Tuning an antibody against a head-tail adaptor protein

The starting design is an antibody Fv modelled against a head-tail adaptor protein from Alphaproteobacteria, with its heavy chain facing an acidic patch and its light chain resting on neighbouring strands. All structures and binding effects described here come from computation rather than measurement.

Target sequence: MNAFAAGINAIFADPNMARAALHRAGGAGDGAPVRVIFRAPDRIANWNEGRFVTDTIFIDVRVSDVAVLSTGDTFEIDGDLFEVRSDPVRDRERLCWAAEVREL

Starting design: VH: EVKLQESGGGLVQPGGSMKLSCVASGFTFSDSRMSWVRQSPEKGLEWVAEIRNKKKNYATHYAESVKGKFIISRDDSKSRLYLQMNSLRAEDTGIYYCVLEILSKLLVHYWGQGTSVTVSS VL: DIQLTQSPAFMAASPGEKVTITCSVSSSVSRHLLHWYQQKSETSPKPWIYGASNLVSGVPVRFSGSGSGTSYSLTISSMEAEDAATYYCQQHDRYPITFGGGTKLEIK

Modelled complex:
């Protein structure tokens, strides 16, 4: 296991960095327990005297925990349900999925 | 088992007001997402309003036809859902149902028996 | 507003016949938030199928649901007399929450 993979595993094990979740392929079944990083968007961003607000929520999950992540998959976190909205992308080392989600 | 019981319906004159109540049991009401739905022969099933739980800051949403007239509210300590209906019109006539919305692994909507509201001119 | 159009509005089926009821949705919705209800005379609607395809506990296995996006269906593999009822689809993906107009199913 290289140092980069060990670092990723440590981040997902950290209770301050990652949260417990249930992953359901296609939203079906009882779900598989996984650890995720839940990323909240900026509430407000100023830009050329203008303002815009982004509500985009992202979830990161290790490929070792979820080999295939697809649109329509769901994550359950603390009783809240989130649906993968667009095709997930893998990071540079292909160790994690990053997915845009929508709260259901 | 989930139980929802509506009350407070009846006959009311146009322009009048009425408050519906729903008593809930068999689930953790304070975690619930609750709504009102009405049914009439003319319009069928029509969603009226929804209220979220404390975690969601008790956020509310209304059908356009009732916005500004109806107020949904809840009392978590009593496990009760309410609908204050003002400026009632004949088109508000129908059976009003209290509805529990469950989105987790129970993704099932439970309905009460309904309470009848008649706005008669 | 998302319109749900059910077809047919009315039908009758003999015992043992396969029945298919459709729900056409004017814009794509998440299948997780597409539900079916059964309503019999003088009773409230009962949850029947949730998330397009999951049977509510106690619903006979002869019922099934399928679909995604804009097209959904409820199927009864073999009609029984107790299945005579009105069936409604509902979407809960976007406000305002909307229902189909219903399909009244009678036994022949």
């Amino acid at each position: 296991m290289n140092a980069f993979a060990a670092g990723i595993n440590a981040i997902f094990a950290d209770p301050n960095m990652a949260r417990a979740a249930l992953h359901r392929a296609g939203g079906a079944g009882d779900g598989a327990p996984v650890r995720v990083i839940f990323r909240a968007p900026d509430r407000i961003a100023n830009w050329n005297e203008g303002r815009f607000v982004t509500d985009t929520i992202f979830i990161d999950v290790r490929v070792s925990d979820v080999a295939v992540l697809s649109t329509g998959d769901t994550f359950e976190i603390d009783g809240d349900l989130f649906e993968v909205r667009s095709d997930p992308v893998r990071d540079r080392e292909r160790l994690c999925w990053a997915a845009e989600v929508r709260e259901l | 088992e989930v139980k929802l019981q509506e009350s407070g319906g009846g006959l009311v004159q146009p322009g009048g007001s009425m408050k519906l109540s729903c008593v809930a049991s068999g689930f953790t009401f304070s975690d619930s997402r609750m709504s009102w739905v009405r049914q009439s022969p003319e319009k069928g099933l029509e969603w009226v309003a929804e209220i979220r739980n404390k975690k969601k800051n008790y956020a509310t949403h209304y059908a356009e036809s009732v916005k500004g007239k109806f107020i949904i509210s809840r009392d978590d300590s009593k496990s009760r859902l309410y609908l204050q209906m003002n400026s009632l019109r004949a088109e508000d006539t129908g059976i009003y149902y209290c509805v529990l919305e469950i989105l987790s692994k129970l993704l099932v909507h439970y309905w009460g028996q309904g309470t009848s509201v008649t706005v008669s001119s | 507003d998302i319109q749900l159009t059910q077809s047919p509005a009315f039908m009758a089926a003999s015992p043992g016949e396969k029945v298919t009821i459709t729900c056409s949705v004017s814009s794509s919705v998440s299948r997780h938030l597409l539900h079916w209800y059964q309503q019999k005379s003088e009773t409230s609607p009962k949850p029947w199928i949730y998330g397009a395809s999951n049977l509510v506990s106690g619903v006979p296995v002869r019922f099934s649901g399928s679909g995604s996006g804009t097209s959904y269906s409820l199927t009864i593999s073999s009609m029984e007399a107790e299945d005579a009822a009105t069936y409604y689809c509902q979407q809960h993906d976007r406000y305002p929450i909307t229902f189909g107009g219903g399909t009244k199913l009678e036994i022949k």

Residues are numbered sequentially along each chain. Heavy-chain Lys55 and Lys56 meet the target's Asp78, Asp80 and Glu103, while heavy-chain Ser104 hydrogen-bonds to target Glu76. Light-chain Ser30, His32 and Leu33 lie against the target's Gly72, Thr74, Glu83 and Leu104, and light-chain Asp93 pairs with target Arg102.

Heavy-chain p.Lys55Leu (CDR-H2) comes with light-chain p.Asp93Asn (CDR-L3). The lysine hydrogen-bonds to the target's Asp78 backbone and pairs with its Asp80, and the aspartate pairs with target Arg102. Would this variant hurt the binder's grip?

Prediction: Yes, it would weaken binding greatly, leaving no reliable pose. Neutral side chains cannot form salt bridges, a likely cause, though neither mutation can be blamed individually.

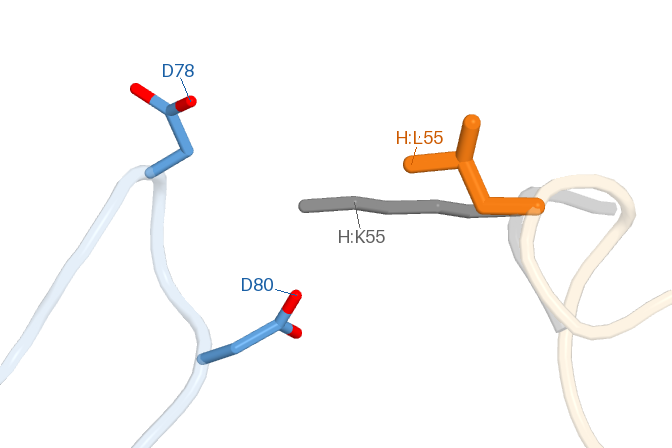
Heavy-chain p.Lys55Leu overlaid on the earlier pose near target Asp78 and Asp80, with the old side chain gray, the new one orange and target residues blue. The close-ups each come from a single predicted structure, whose polar contacts are dashed; the discussion ignores those that don't recur across predictions.

Heavy-chain p.Lys55Arg changes that same lysine beside target Asp78 and Asp80. Up, down or flat: how does it affect binding?

Prediction: Flat. Arginine keeps the backbone hydrogen bond and the salt bridge, suggesting that either long, positive side chain serves. The starting design remains the best so far.

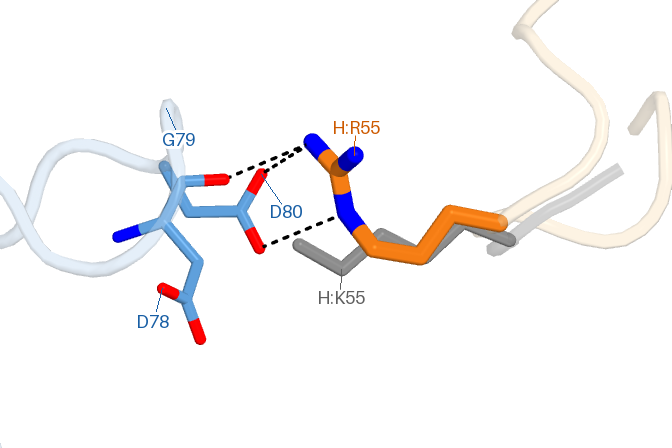
Heavy-chain p.Lys55Arg with target Asp78, Gly79 and Asp80.

Light-chain p.Leu33Val shortens a CDR-L1 residue that rests against target Leu104. Is it positive, negative or null for affinity?

Prediction: Null, most likely. Valine still reaches Leu104, so a smaller hydrophobic group seems sufficient. Light-chain Ser30 now touches Leu104 too, and heavy-chain Arg52 pairs with target Asp80 and Glu103, without net benefit.

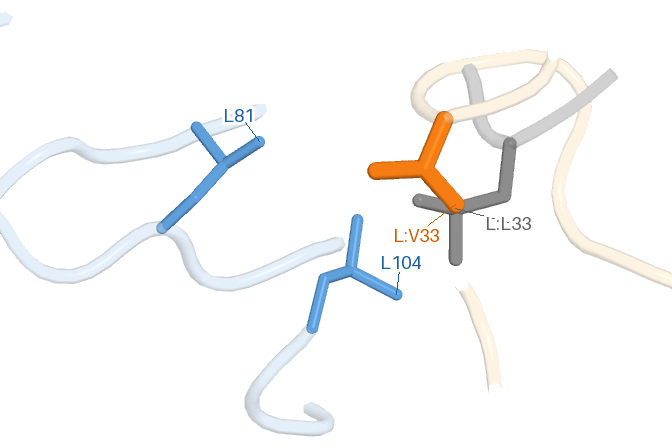
Light-chain p.Leu33Val with target Leu81 and Leu104.

Light-chain p.Asp93Glu lengthens the acid paired with target Arg102. True or false: this variant would outperform the best design so far?

Prediction: False, the two would tie. Glutamate keeps that salt bridge, reaches target Arg85 and hydrogen-bonds to Arg102 through its backbone. Extra reach apparently adds little once the charge is matched.

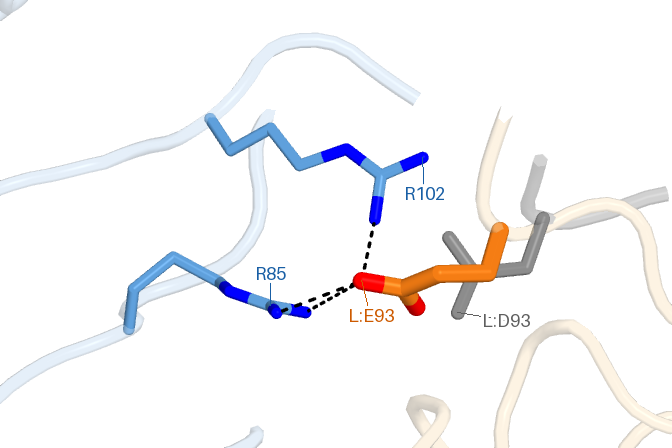
Light-chain p.Asp93Glu with target Arg85 and Arg102.

Heavy-chain p.Lys56Phe (CDR-H2) accompanies heavy-chain p.Leu103Met (CDR-H3). The lysine bridges target Asp80 and Glu103, while the leucine only grazes target Leu81. What is the expected affinity change?

Prediction: A decrease, and the model cannot place the binder confidently. Trading a positive charge for an aromatic ring beside acids is a plausible cause, but methionine may contribute.

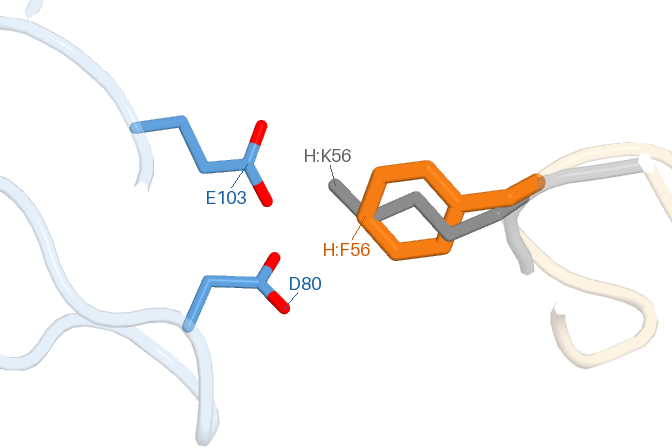
Heavy-chain p.Lys56Phe overlaid on the earlier pose near target Asp80 and Glu103.

Heavy-chain p.Ser104Ile replaces the CDR-H3 serine that hydrogen-bonds to target Glu76. Is the binder improved?

Prediction: It appears not; binding stays about level. Isoleucine makes no lasting target contact, so the serine's hydrogen bond seems dispensable.

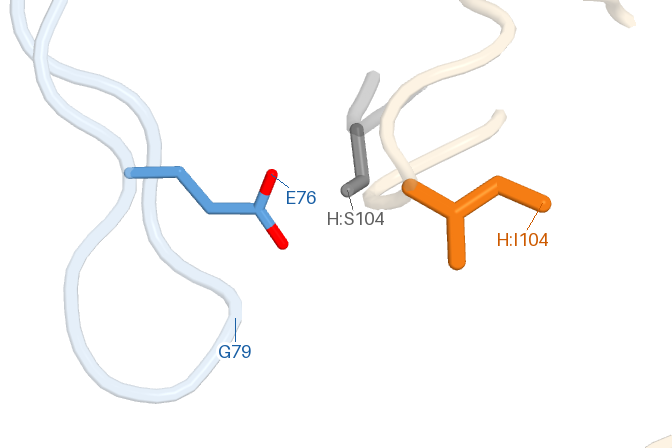
Heavy-chain p.Ser104Ile with target Glu76 and Gly79.

Light-chain p.Leu33Met puts a more flexible side chain at the contact with target Leu104. Would it loosen the grip?

Prediction: No, binding should hold steady. Methionine leans on Leu104 as leucine and valine do, suggesting tolerance for modestly sized hydrophobic groups.

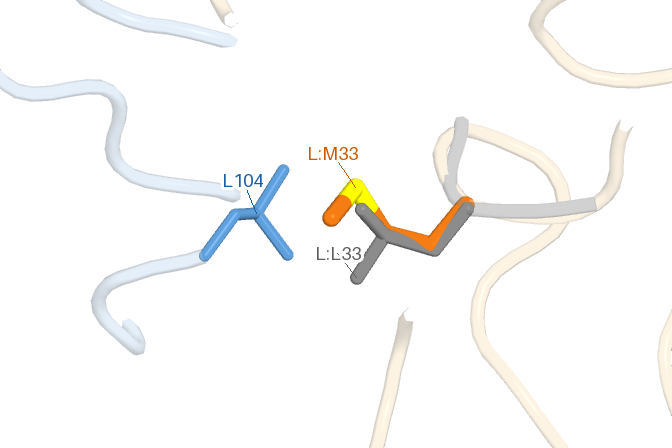
Light-chain p.Leu33Met with target Leu104.

Heavy-chain p.Arg52Gln neutralizes a CDR-H2 residue with no persistent target contact. Does binding go up, go down or stay flat?

Prediction: Flat. Glutamine does not engage the target either, so there is probably little to lose or gain. The starting design still stands.

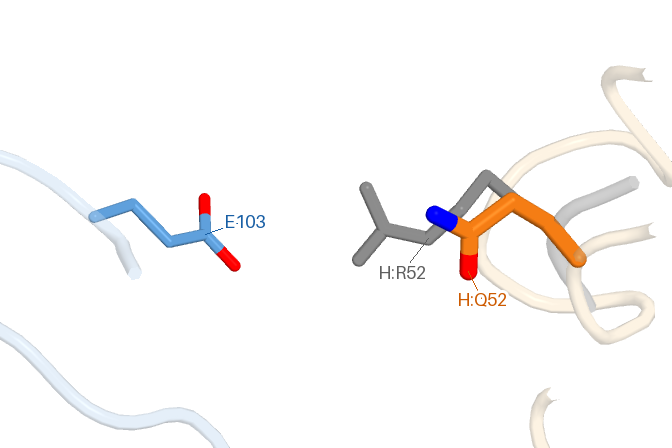
Heavy-chain p.Arg52Gln with target Glu103.

Heavy-chain p.Lys55Arg returns alongside heavy-chain p.Lys105Tyr in CDR-H3. Lys55 holds target Asp78 and Asp80, whereas Lys105 has no stable partner on the target. Is the pair positive, negative or null for affinity?

Prediction: Positive, most likely, and both mutations are carried forward. Arg55 preserves the lysine's contacts, and Tyr105 makes no steady ones. Elsewhere, heavy-chain Arg33 gains a hydrogen bond to the target's Leu104 backbone, light-chain Asp93 adds a backbone hydrogen bond to target Arg102, and light-chain His32 leaves target Thr74. Since Arg55 alone makes no difference, tyrosine seems to matter, by itself or with arginine, perhaps by reshaping its loop.

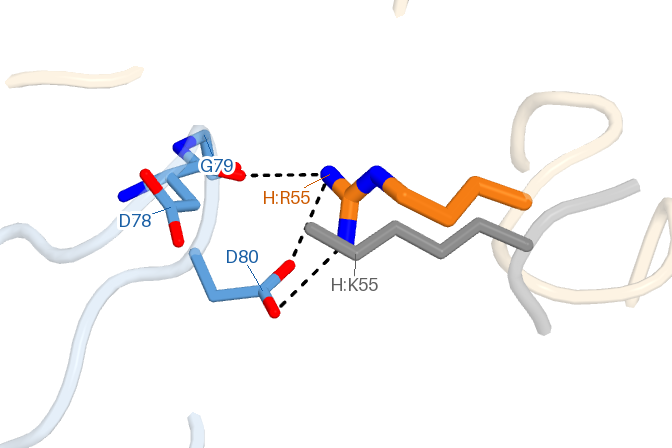
Heavy-chain p.Lys55Arg with target Asp78, Gly79 and Asp80.

Heavy-chain p.Leu103Val shortens a residue that now lies against target Glu76 and Gly79. True or false: this variant would bind better than the best design so far?

Prediction: True, it would, and valine is kept. It retains those contacts and also nestles against target Leu81. Its compact, branched shape may fit this surface more closely.

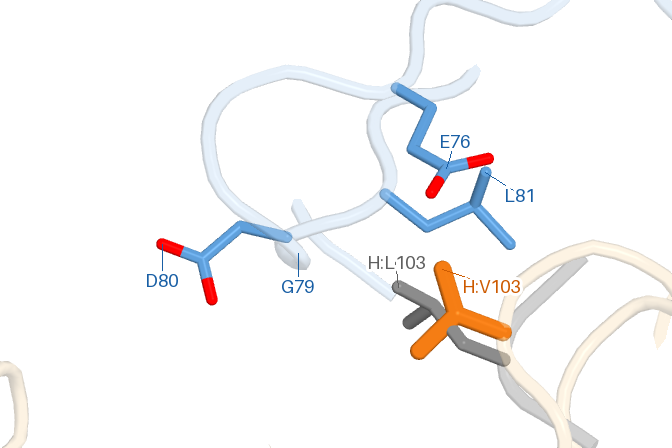
Heavy-chain p.Leu103Val with target Glu76, Gly79, Asp80 and Leu81.

Heavy-chain p.Ser104Asn comes with light-chain p.Leu33Tyr. The serine now just brushes target Arg24 and Glu76, and the leucine sits against target Leu104. What change in affinity is expected?

Prediction: A large decrease, with no dependable pose. Tyrosine may crowd a spot that accepts leucine, valine and methionine, but asparagine could also disturb CDR-H3. Both are dropped.

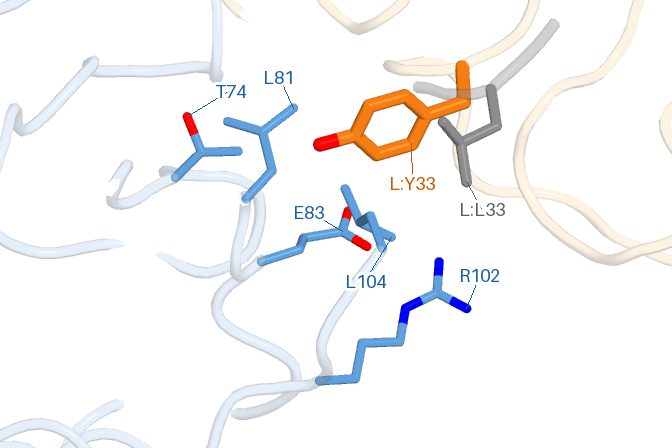
Light-chain p.Leu33Tyr with target Thr74, Leu81, Glu83, Arg102 and Leu104.

Heavy-chain p.Arg55Glu joins light-chain p.Asn54Asp (CDR-L2). The arginine lies against target Asp78, hydrogen-bonds to its backbone and pairs with target Asp80; the asparagine hardly reaches target Ala28. Do these mutations improve the binder?

Prediction: It appears not; binding worsens sharply and the pose becomes uncertain. Glutamate would face like charges, making repulsion a likely explanation, although the light-chain mutation's share is unknown.

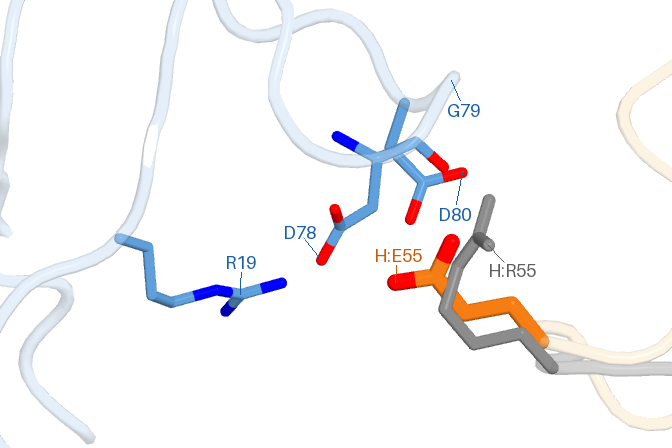
Heavy-chain p.Arg55Glu overlaid on the earlier pose near target Arg19, Asp78, Gly79 and Asp80.

Light-chain p.His32Ile replaces a CDR-L1 histidine that hydrogen-bonds to the target's Gly72 backbone and presses against its Gly72 and Glu83. Would this hurt the grip?

Prediction: No, it would improve it, and isoleucine joins the best design so far. The packing against Gly72 and Glu83 remains, although the hydrogen bond disappears and heavy-chain Val103 loses touch with target Gly79. The contacts alone do not explain the gain; perhaps a nonpolar side chain is easier to bury here.

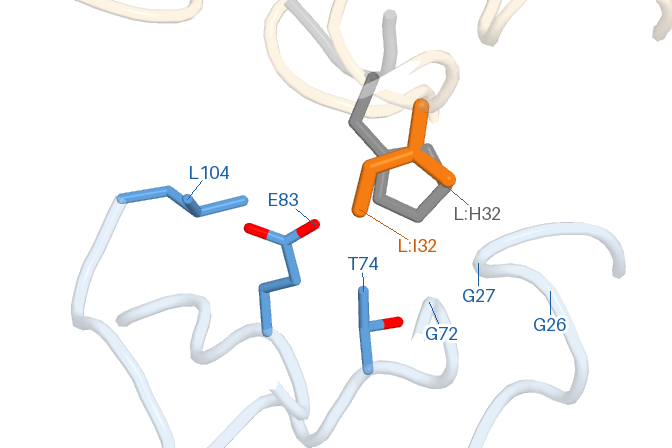
Light-chain p.His32Ile with target residues including Gly72, Thr74, Glu83 and Leu104.

Light-chain p.Ser30Lys (CDR-L1) is combined with light-chain p.Tyr50Gly (framework). The serine hydrogen-bonds to target Glu83, and the tyrosine skims target Ala28 and Gly29. Is the effect on binding up, down or flat?

Prediction: Down, by a wide margin, with no convincing pose. Lysine might pair with Glu83 but also brings bulk and positive charge near target Arg102, while glycine could deprive the binder's loops of support. Either could be responsible, and neither is kept.

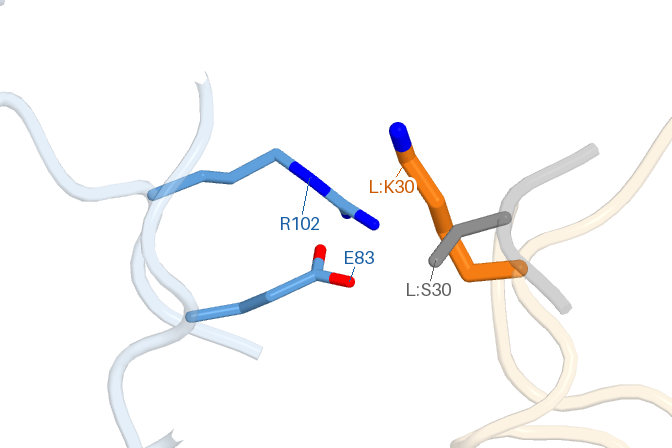
Light-chain p.Ser30Lys with target Glu83 and Arg102.

Heavy-chain p.Leu106Lys changes a CDR-H3 residue resting on Gly27 in a target loop. How would you rate it for affinity: positive, negative or null?

Prediction: Strongly negative, most likely, so leucine stays. Lysine finds no steady contact. Glycine lets a hydrophobic group approach the backbone closely but offers no countercharge, which probably makes this a poor home for lysine.

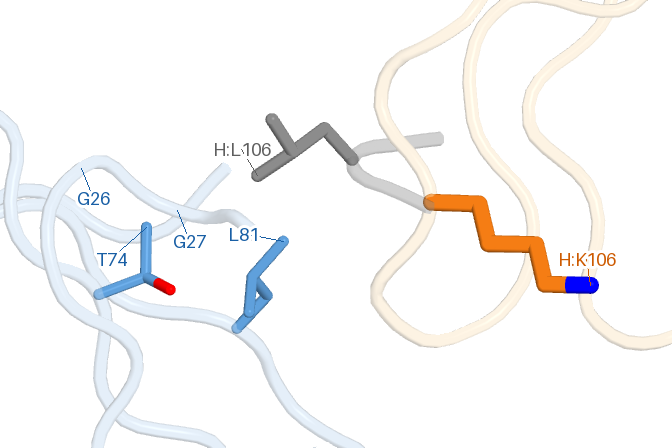
Heavy-chain p.Leu106Lys with target Gly26, Gly27, Thr74 and Leu81.

Heavy-chain p.Leu107Ile moves the branch point of a CDR-H3 side chain that touches target Leu104. True or false: this variant would beat the best design so far at binding?

Prediction: False, they would tie, and leucine is retained. Isoleucine loses the Leu104 contact and heavy-chain Leu106 leaves target Gly27. Meanwhile, heavy-chain Val103 trades target Leu81 for Gly79, and heavy-chain Ser104 hydrogen-bonds to target Arg24 and Glu76. These gains and losses seem to cancel.

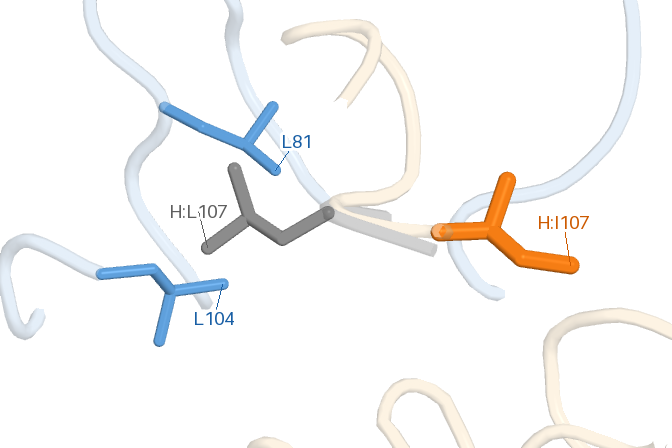
Heavy-chain p.Leu107Ile with target Leu81 and Leu104.

The best design overall carries heavy-chain p.Lys55Arg, p.Leu103Val and p.Lys105Tyr with light-chain p.His32Ile. It is predicted to bind far better than the start, with a confidently modelled interface.

Final design: VH: EVKLQESGGGLVQPGGSMKLSCVASGFTFSDSRMSWVRQSPEKGLEWVAEIRNKRKNYATHYAESVKGKFIISRDDSKSRLYLQMNSLRAEDTGIYYCVLEIVSYLLVHYWGQGTSVTVSS VL: DIQLTQSPAFMAASPGEKVTITCSVSSSVSRILLHWYQQKSETSPKPWIYGASNLVSGVPVRFSGSGSGTSYSLTISSMEAEDAATYYCQQHDRYPITFGGGTKLEIK

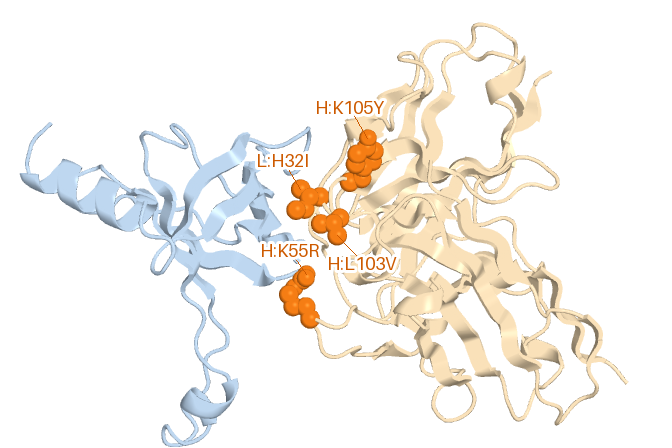
The whole final complex, with the target pale blue, the binder pale orange and side chains that differ from the start as orange spheres.

For this target, the predictions favor matched charges around compact hydrophobic contacts. Its Asp78, Asp80 and Glu103 suit positive side chains at heavy-chain 55 and 56, while its Arg102 suits either acid at light-chain 93. Hydrogen bonds from heavy-chain Arg33 to the target's Leu104 backbone and from light-chain Ser30 to target Glu83 add support. Heavy-chain Arg52 also pairs with target Asp80 in the final model, though it seems dispensable in the starting design.

Aliphatic side chains are favored across the remaining surface: heavy-chain Val103 on target Glu76 and Leu81, heavy-chain Leu106 on target Gly27, light-chain Ile32 on target Gly72 and Glu83, and heavy-chain Leu107 and a modestly sized light-chain residue 33 on target Leu104. Tyrosine is preferred at heavy-chain 105 alongside Arg55, despite lacking a steady contact.

The clearest thing to avoid is lysine at heavy-chain 106. Evidence from paired mutations also cautions, less firmly, against removing or reversing the matched charges, enlarging light-chain 30 or 33, or stripping away light-chain Tyr50. Extra salt bridges and hydrogen bonds do not by themselves ensure better predicted binding.